The target was the biotin carboxyl carrier protein subunit of acetyl-CoA carboxylase.

Target sequence: MTEIKASITGNVWKILVTVGQEVEEDDEVVILESMKMEIPIESPDDGTVAEIRISEGDAVKQGAVLVVLND

Starting nanobody (VHH), numbered sequentially along the chain: QVQLQESGGGLVQAGGSLRLSCTTSGFTSSIKIISWFRQAPGEEREFVGAIFAGTGVTYYADSVKGRFTISRDNAKNTFYLQMNSLKTEDTAVYYCAALKRQRLSKYYGDYWGQGTQVTVSS

The two are predicted to dock like this:
Amino acid sequence: MTEIKASITGNVWKILVTVGQEVEEDDEVVILESMKMEIPIESPDDGTVAEIRISEGDAVKQGAVLVVLND
Amino acid sequence: QVQLQESGGGLVQAGGSLRLSCTTSGFTSSIKIISWFRQAPGEEREFVGAIFAGTGVTYYADSVKGRFTISRDNAKNTFYLQMNSLKTEDTAVYYCAALKRQRLSKYYGDYWGQGTQVTVSS
Repeated sequence: MTEIKASITGNVWKILVTVGQEVEEDDEVVILESMKMEIPIESPDDGTVAEIRISEGDAVKQGAVLVVLND
Repeated sequence: QVQLQESGGGLVQAGGSLRLSCTTSGFTSSIKIISWFRQAPGEEREFVGAIFAGTGVTYYADSVKGRFTISRDNAKNTFYLQMNSLKTEDTAVYYCAALKRQRLSKYYGDYWGQGTQVTVSS
């Protein structure tokens, strides 16, 4: 199990994956918006998306779990 | 191998619309992102927009946002670039490109089509 976490505090702008999708290390899974900058969040490892804990528009803090992988 | 073929280019008057197609074949399940680029004479290649194959999420360059739309025909492995409110500065050769990784690049692609000419006259 791998948790993909927000690298910064911001708002969820785009969710680029769906549950059941296979991802590889460094794949972009979420884009956050902070101070009008787009910040891609990358997967740290290979895996299959097990859970998406966010919705577009959510405010998240640095370190919040956004996506969970089965690996 | 993934193979890409653009079609639908031509001559159109300013203010008009044109739809480009990108037909994919080969190992198409490996495609994570389809991107559109364009290159005008004497200019560097410019990113136009992209679609993430898994979710259908789209991303556009500011110069085309609100005028161009990228979509997919799920039945035919075909991706479209709908271009509305065309301007003479949209004149270029348009390329589709595919990325094997879900990591958007505004500069490169793993596979490229041959390009299709779009000419917008005043």

All binding outcomes here were computed from predicted structures, and nothing was measured.

## Candidate 1: R101P, R103S, L104Y

With R101P, R103S and L104Y in CDR3, the nanobody badly underperformed the start in silico. Its Arg101 had formed salt bridges with target Glu24 and Asp27, its Arg103 had paired with Glu42, and its Leu104 backbone had hydrogen-bonded to Glu28. The candidate could not be placed reliably on the target, plausibly because it lacked both positive charges facing this acidic surface.

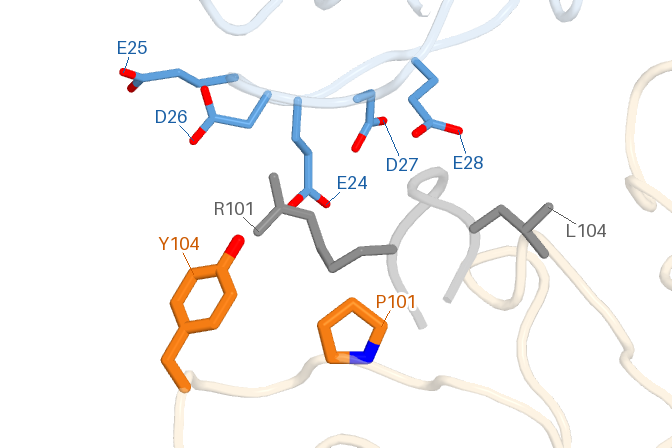
R101P and L104Y overlaid on the earlier pose, with old side chains in gray, new ones in orange and target Glu24 to Glu28 in blue. In every panel, a dashed line is a polar contact in that particular model; a bond that most other predictions lack is treated as absent in the text.

## Candidate 2: R101A, Q102L, R103N

Combining R101A, Q102L and R103N was predicted to impair binding severely. Binder Gln102 had hydrogen-bonded to target Gln21 and the backbones of Leu16 and Glu28, which a leucine side chain cannot do. Both arginines were also gone, and no dependable complex emerged. The blame could not be divided among the swaps.

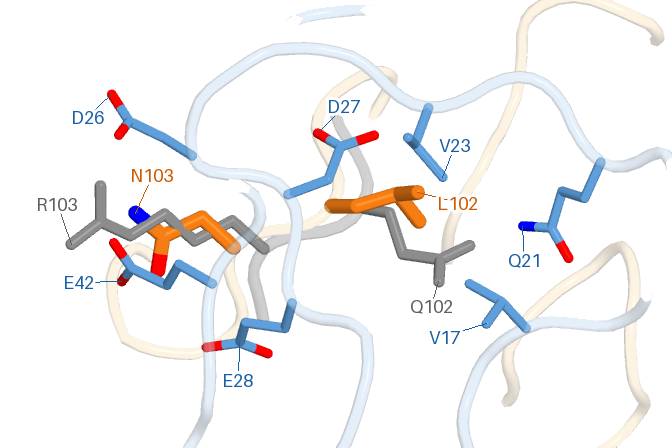
Q102L and R103N laid onto the earlier pose, near target Gln21, Asp27, Glu28 and Glu42.

## Candidate 3: V57T

The CDR2 swap V57T underperformed the start in silico. Binder Val57 had rested against target Lys14 and Leu16, and threonine did the same. Its hydroxyl gained no hydrogen bond to the target in this model, so a polar group may have been partly buried without compensation.

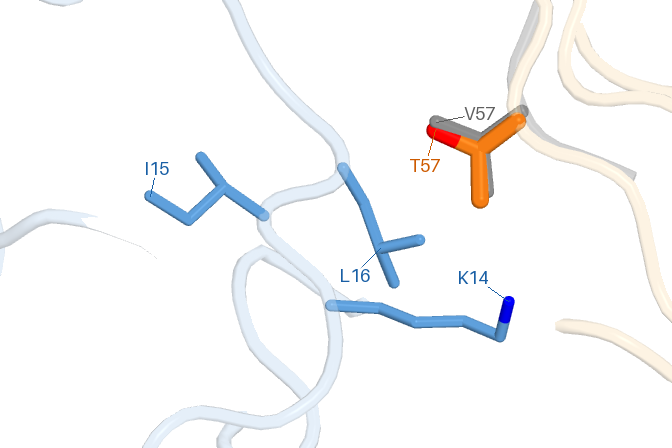
V57T beside target Lys14, Ile15 and Leu16.

## Candidate 4: Q102N

Q102N was predicted to improve binding, and this candidate became the running best. Binder Asn102 kept the hydrogen bonds to target Gln21 and the Leu16 and Glu28 backbones, and still lay against Asp27. Its backbone bond to Asp27 disappeared, as did the contact between binder Tyr59 and target Glu38. The shorter amide may have fitted with less strain, but the contacts alone did not explain the gain.

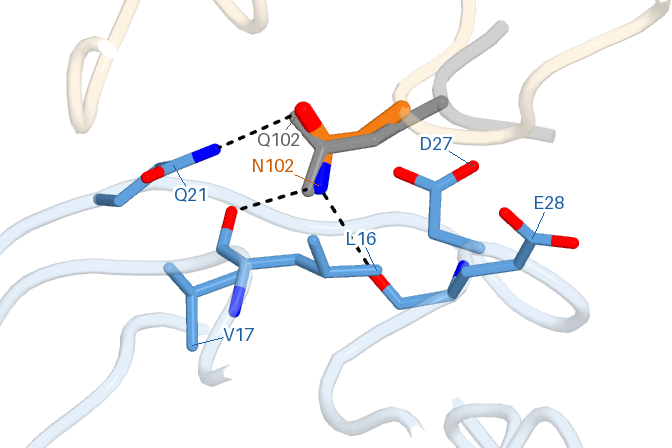
Q102N among target Leu16, Gln21, Asp27 and Glu28.

## Candidate 5: G54T, R101K, N102R

Adding G54T, R101K and N102R to the running best sharply impaired predicted binding, leaving no credible bound arrangement. Binder Gly54 in CDR2 had only grazed target Thr18 and Gln21, while lysine at 101 preserved the charge facing Glu24 and Asp27. A long arginine in place of the closely bonded Asn102 was a likely cause, though it was not tested alone.

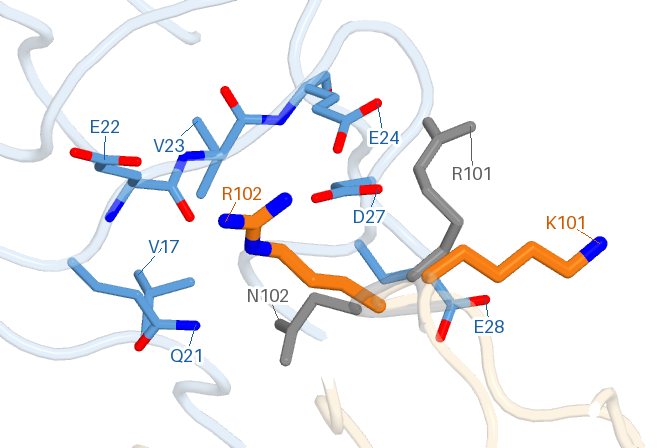
N102R and R101K superimposed on the earlier pose, with target Gln21, Glu24, Asp27 and Glu28.

## Candidate 6: T55L

T55L underperformed the running best by a wide margin in silico. Binder Thr55 in CDR2 had sat against Leu16 and Val17 in a target loop, and with leucine the nanobody's placement became uncertain. Although those neighbours are hydrophobic, there may have been too little room for a longer side chain.

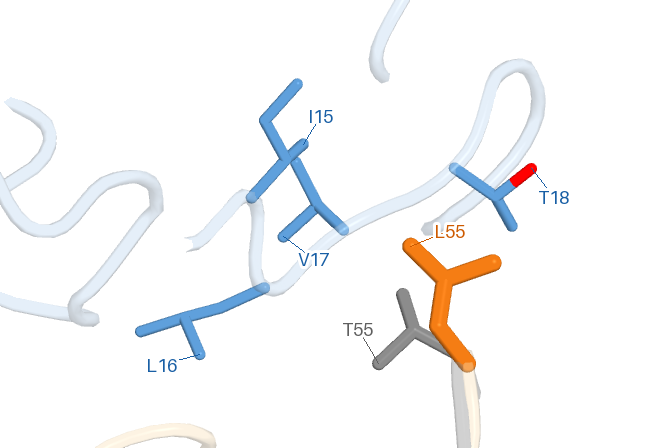
T55L next to target Ile15, Leu16, Val17 and Thr18.

## Candidate 7: N102H

Predicted binding was greatly impaired by N102H. The binder's Asn102 amide had linked target Gln21 with the main chain at Leu16 and Glu28, whereas histidine yielded no trustworthy complex. Histidine can also donate and accept hydrogen bonds, but its bulkier ring probably could not match that geometry.

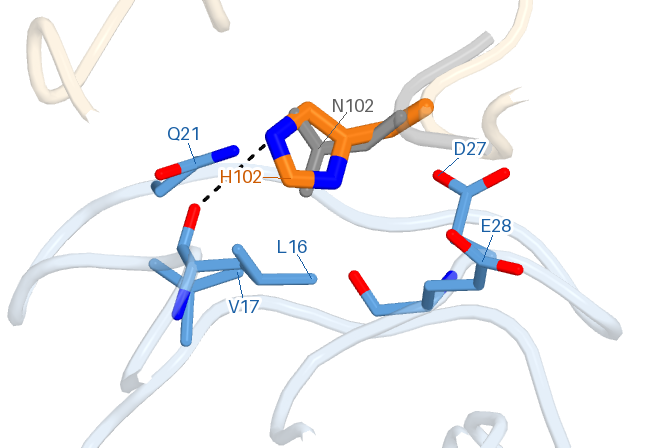
N102H with target Leu16, Gln21, Asp27 and Glu28.

## Candidate 8: R101D

The R101D candidate heavily underperformed the running best in silico. Besides pairing with target Glu24 and Asp27, binder Arg101 had hydrogen-bonded to the Glu25 backbone. Aspartate put a short, negative side chain opposite this acidic loop, and repulsion may explain why no clear binding mode remained.

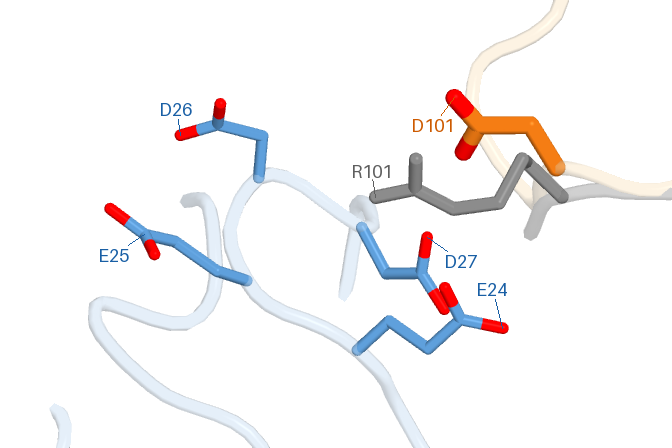
R101D laid onto the earlier pose, facing target Glu24 to Asp27.

## Candidate 9: R101H, R103H, L104G

Together, R101H, R103H and L104G were predicted to impair binding drastically, and the complex could not be modelled with confidence. Histidine is mostly uncharged at neutral pH, so it was probably a poor substitute for the arginines that had paired with target Glu24, Asp27 and Glu42. Glycine at binder position 104 may also have loosened the backbone that had bonded to target Glu28.

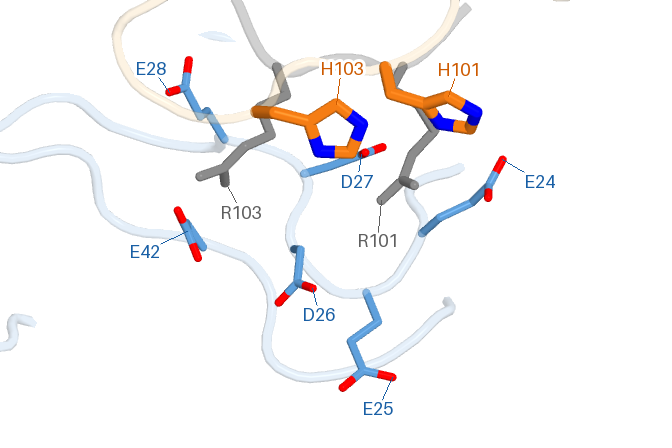
R101H and R103H overlaid on the earlier pose, near target Glu24, Asp27, Glu28 and Glu42.

## Candidate 10: T55V, R103K, Y107T

The candidate carrying T55V, R103K and Y107T outperformed the running best in silico and replaced it. Binder Val55 touched target Leu16 and Thr18, where threonine had touched Leu16 and Val17. Binder Lys103 kept the Glu28 contact and Glu42 salt bridge but lacked arginine's bond to the target's Asp26 backbone. Neither residue at binder position 107 made steady contact. Valine, a nonpolar match for threonine's shape, may have suited Leu16, but no single swap could be credited.

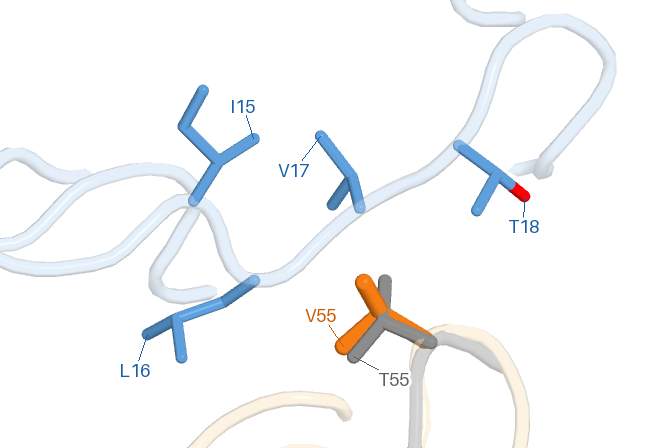
T55V against target Leu16, Val17 and Thr18.

## Candidate 11: V55F

V55F was predicted to impair binding severely relative to the new running best. Binder Val55 had fitted against target Leu16 and Thr18, but phenylalanine left the nanobody without a reliable position. As with leucine, this suggested that size mattered here as well as hydrophobicity.

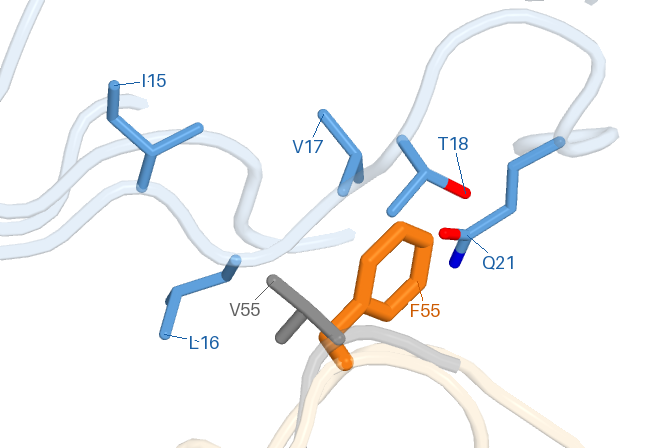
V55F superimposed on the earlier pose, beside target Leu16, Val17, Thr18 and Gln21.

## Candidate 12: K103N

In silico, K103N underperformed the running best. Binder Asn103 stayed against target Glu28 and added a hydrogen bond to the Asp26 backbone, but the salt bridge to Glu42 was lost. A neutral hydrogen bond apparently did not make up for the charge pair.

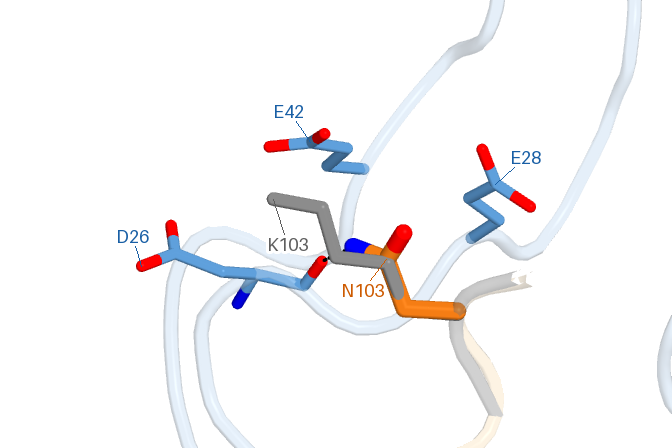
K103N with target Asp26, Glu28 and Glu42.

## Candidate 13: V57T

Made this time alongside Val55, Asn102, Lys103 and Thr107 in the binder, V57T greatly improved predicted binding and gave the next running best. Thr57 kept valine's contacts with target Lys14 and Leu16 and added a hydrogen bond to the Ile15 backbone. Binder Tyr59 also gained contacts with target Trp13 and Ile31 and a hydrogen bond to Glu38. The same swap had underperformed in candidate 3, so the intervening changes may have seated CDR2 where the hydroxyl could find a partner.

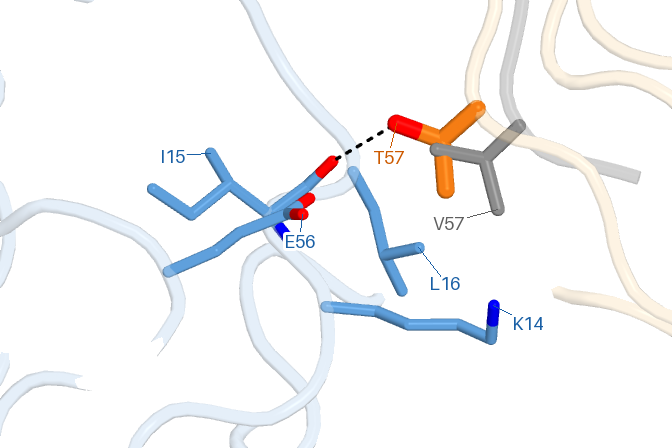
V57T beside target Lys14, Ile15, Leu16 and Glu56.

## Candidate 14: N102T

N102T fell far short of the running best in silico. Binder Thr102 retained the hydrogen bond to target Gln21, the Asp27 contact and the backbone-to-backbone bond with Glu28, but lost the side-chain bonds to the Leu16 and Glu28 backbones. Binder Val55 also parted from target Thr18, and Thr57 from Leu16. A lone hydroxyl seemed unable to span the site as an amide had.

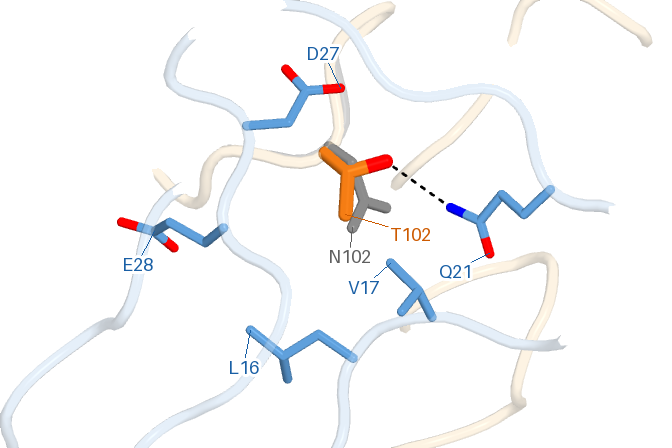
N102T among target Leu16, Gln21, Asp27 and Glu28.

## Candidate 15: L104K

The swap L104K strongly impaired predicted binding, and no convincing complex was obtained. Binder Leu104 had bonded to target Glu28 only through its backbone, which lysine shares, so the contacts did not explain the result. Leucine may have helped to hold CDR3 in shape.

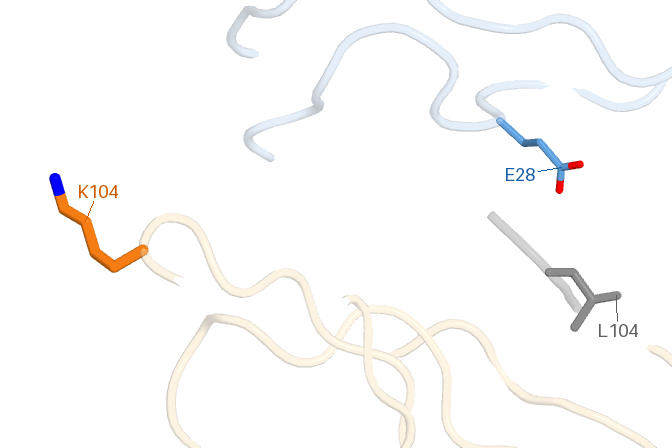
L104K laid onto the earlier pose, next to target Glu28.

## Candidate 16: V55N, Y59L, N102K

With V55N, Y59L and N102K, the nanobody badly underperformed the running best in silico and had no well-defined placement. Its Val55 had lain along target Leu16, Val17 and Thr18, and its Tyr59 had covered Trp13, Lys14 and Ile31 while bonding to Glu38. The swaps made the first polar, took the ring and hydroxyl from the second, and removed the amide at 102. Any of these could have contributed.

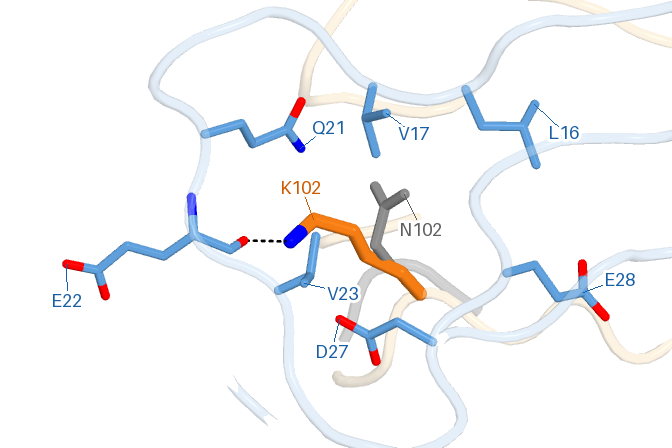
N102K near target Leu16, Gln21, Asp27 and Glu28.

## Candidate 17: N102E

A steep drop in predicted binding followed N102E, with the bound orientation left uncertain. Glutamate cannot donate hydrogen bonds as the binder's Asn102 amide could to the target backbone. It would also bring a negative charge close to target Asp27 and Glu28, a likely further penalty.

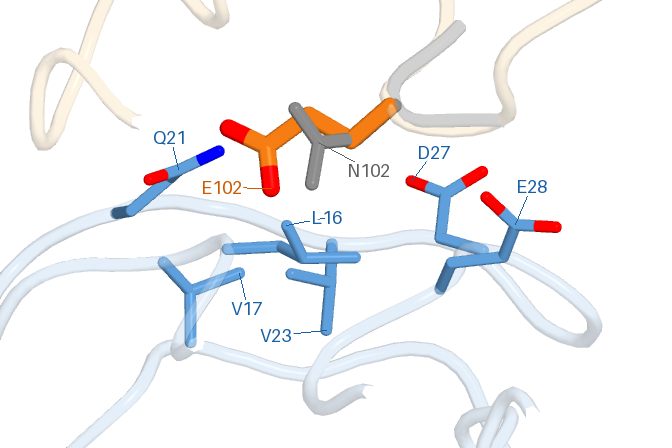
N102E overlaid on the earlier pose, with target Leu16, Gln21, Asp27 and Glu28.

## Candidate 18: F52Y

F52Y roughly matched the running best in silico and was not carried forward. Binder Tyr52 in CDR2 leaned on target Leu16 as phenylalanine had, and added a hydrogen bond to Glu28. That bond may only have repaid the cost of taking both polar groups away from water.

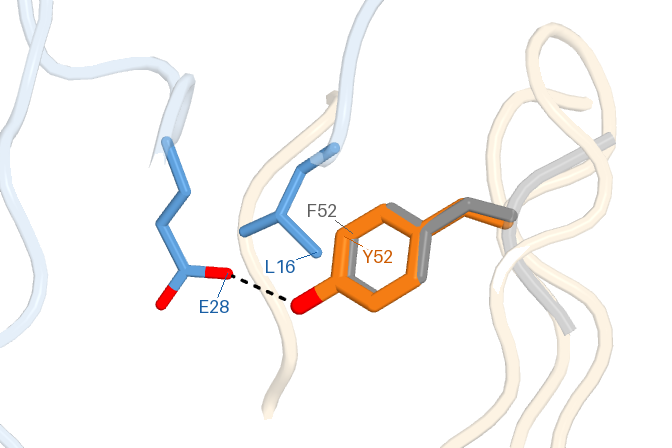
F52Y with target Leu16 and Glu28.

## The overall best

Candidate 13 was the best of the series, carrying T55V, V57T, Q102N, R103K and Y107T. It far outperformed the start in silico, and its interface was predicted with confidence.

Final sequence: QVQLQESGGGLVQAGGSLRLSCTTSGFTSSIKIISWFRQAPGEEREFVGAIFAGVGTTYYADSVKGRFTISRDNAKNTFYLQMNSLKTEDTAVYYCAALKRNKLSKTYGDYWGQGTQVTVSS

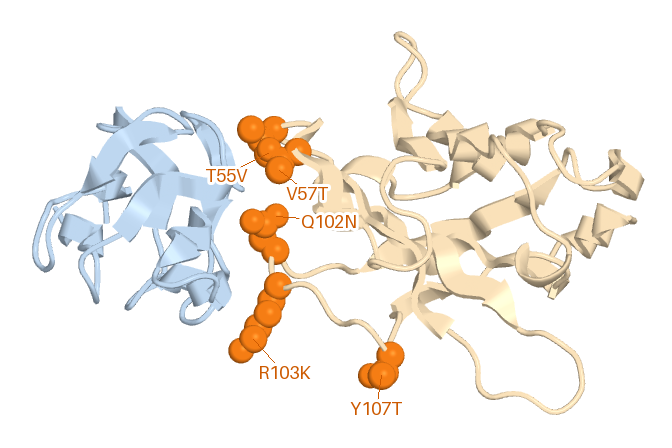
The whole final complex, with the target in pale blue, the binder in pale orange and side chains that differ from the start as orange spheres.

## What the predictions favored

In CDR3, the predictions favored positive charge facing the target's acidic residues: arginine at binder position 101 for Glu24 and Asp27, and lysine or arginine at 103 for Glu42. Position 102 needed a neutral amide, preferably asparagine, to bond with target Gln21 and the Leu16 and Glu28 backbones. Binder Leu104 was best retained.

In CDR2, they favored a close fit around target Leu16, with phenylalanine or tyrosine at binder position 52 and a small, beta-branched residue such as valine at 55. Threonine at 57 helped in the setting where it reached the target's Ile15 backbone. The binder's Thr58 backbone bonded to target Lys14, and its Tyr59 supplied a ring for Trp13 and Ile31 and a hydroxyl for Glu38.

The binder changes to avoid, by these predictions, were bulk at 55, an acid at 101, a non-amide side chain at 102, loss of charge at 103 and lysine at 104.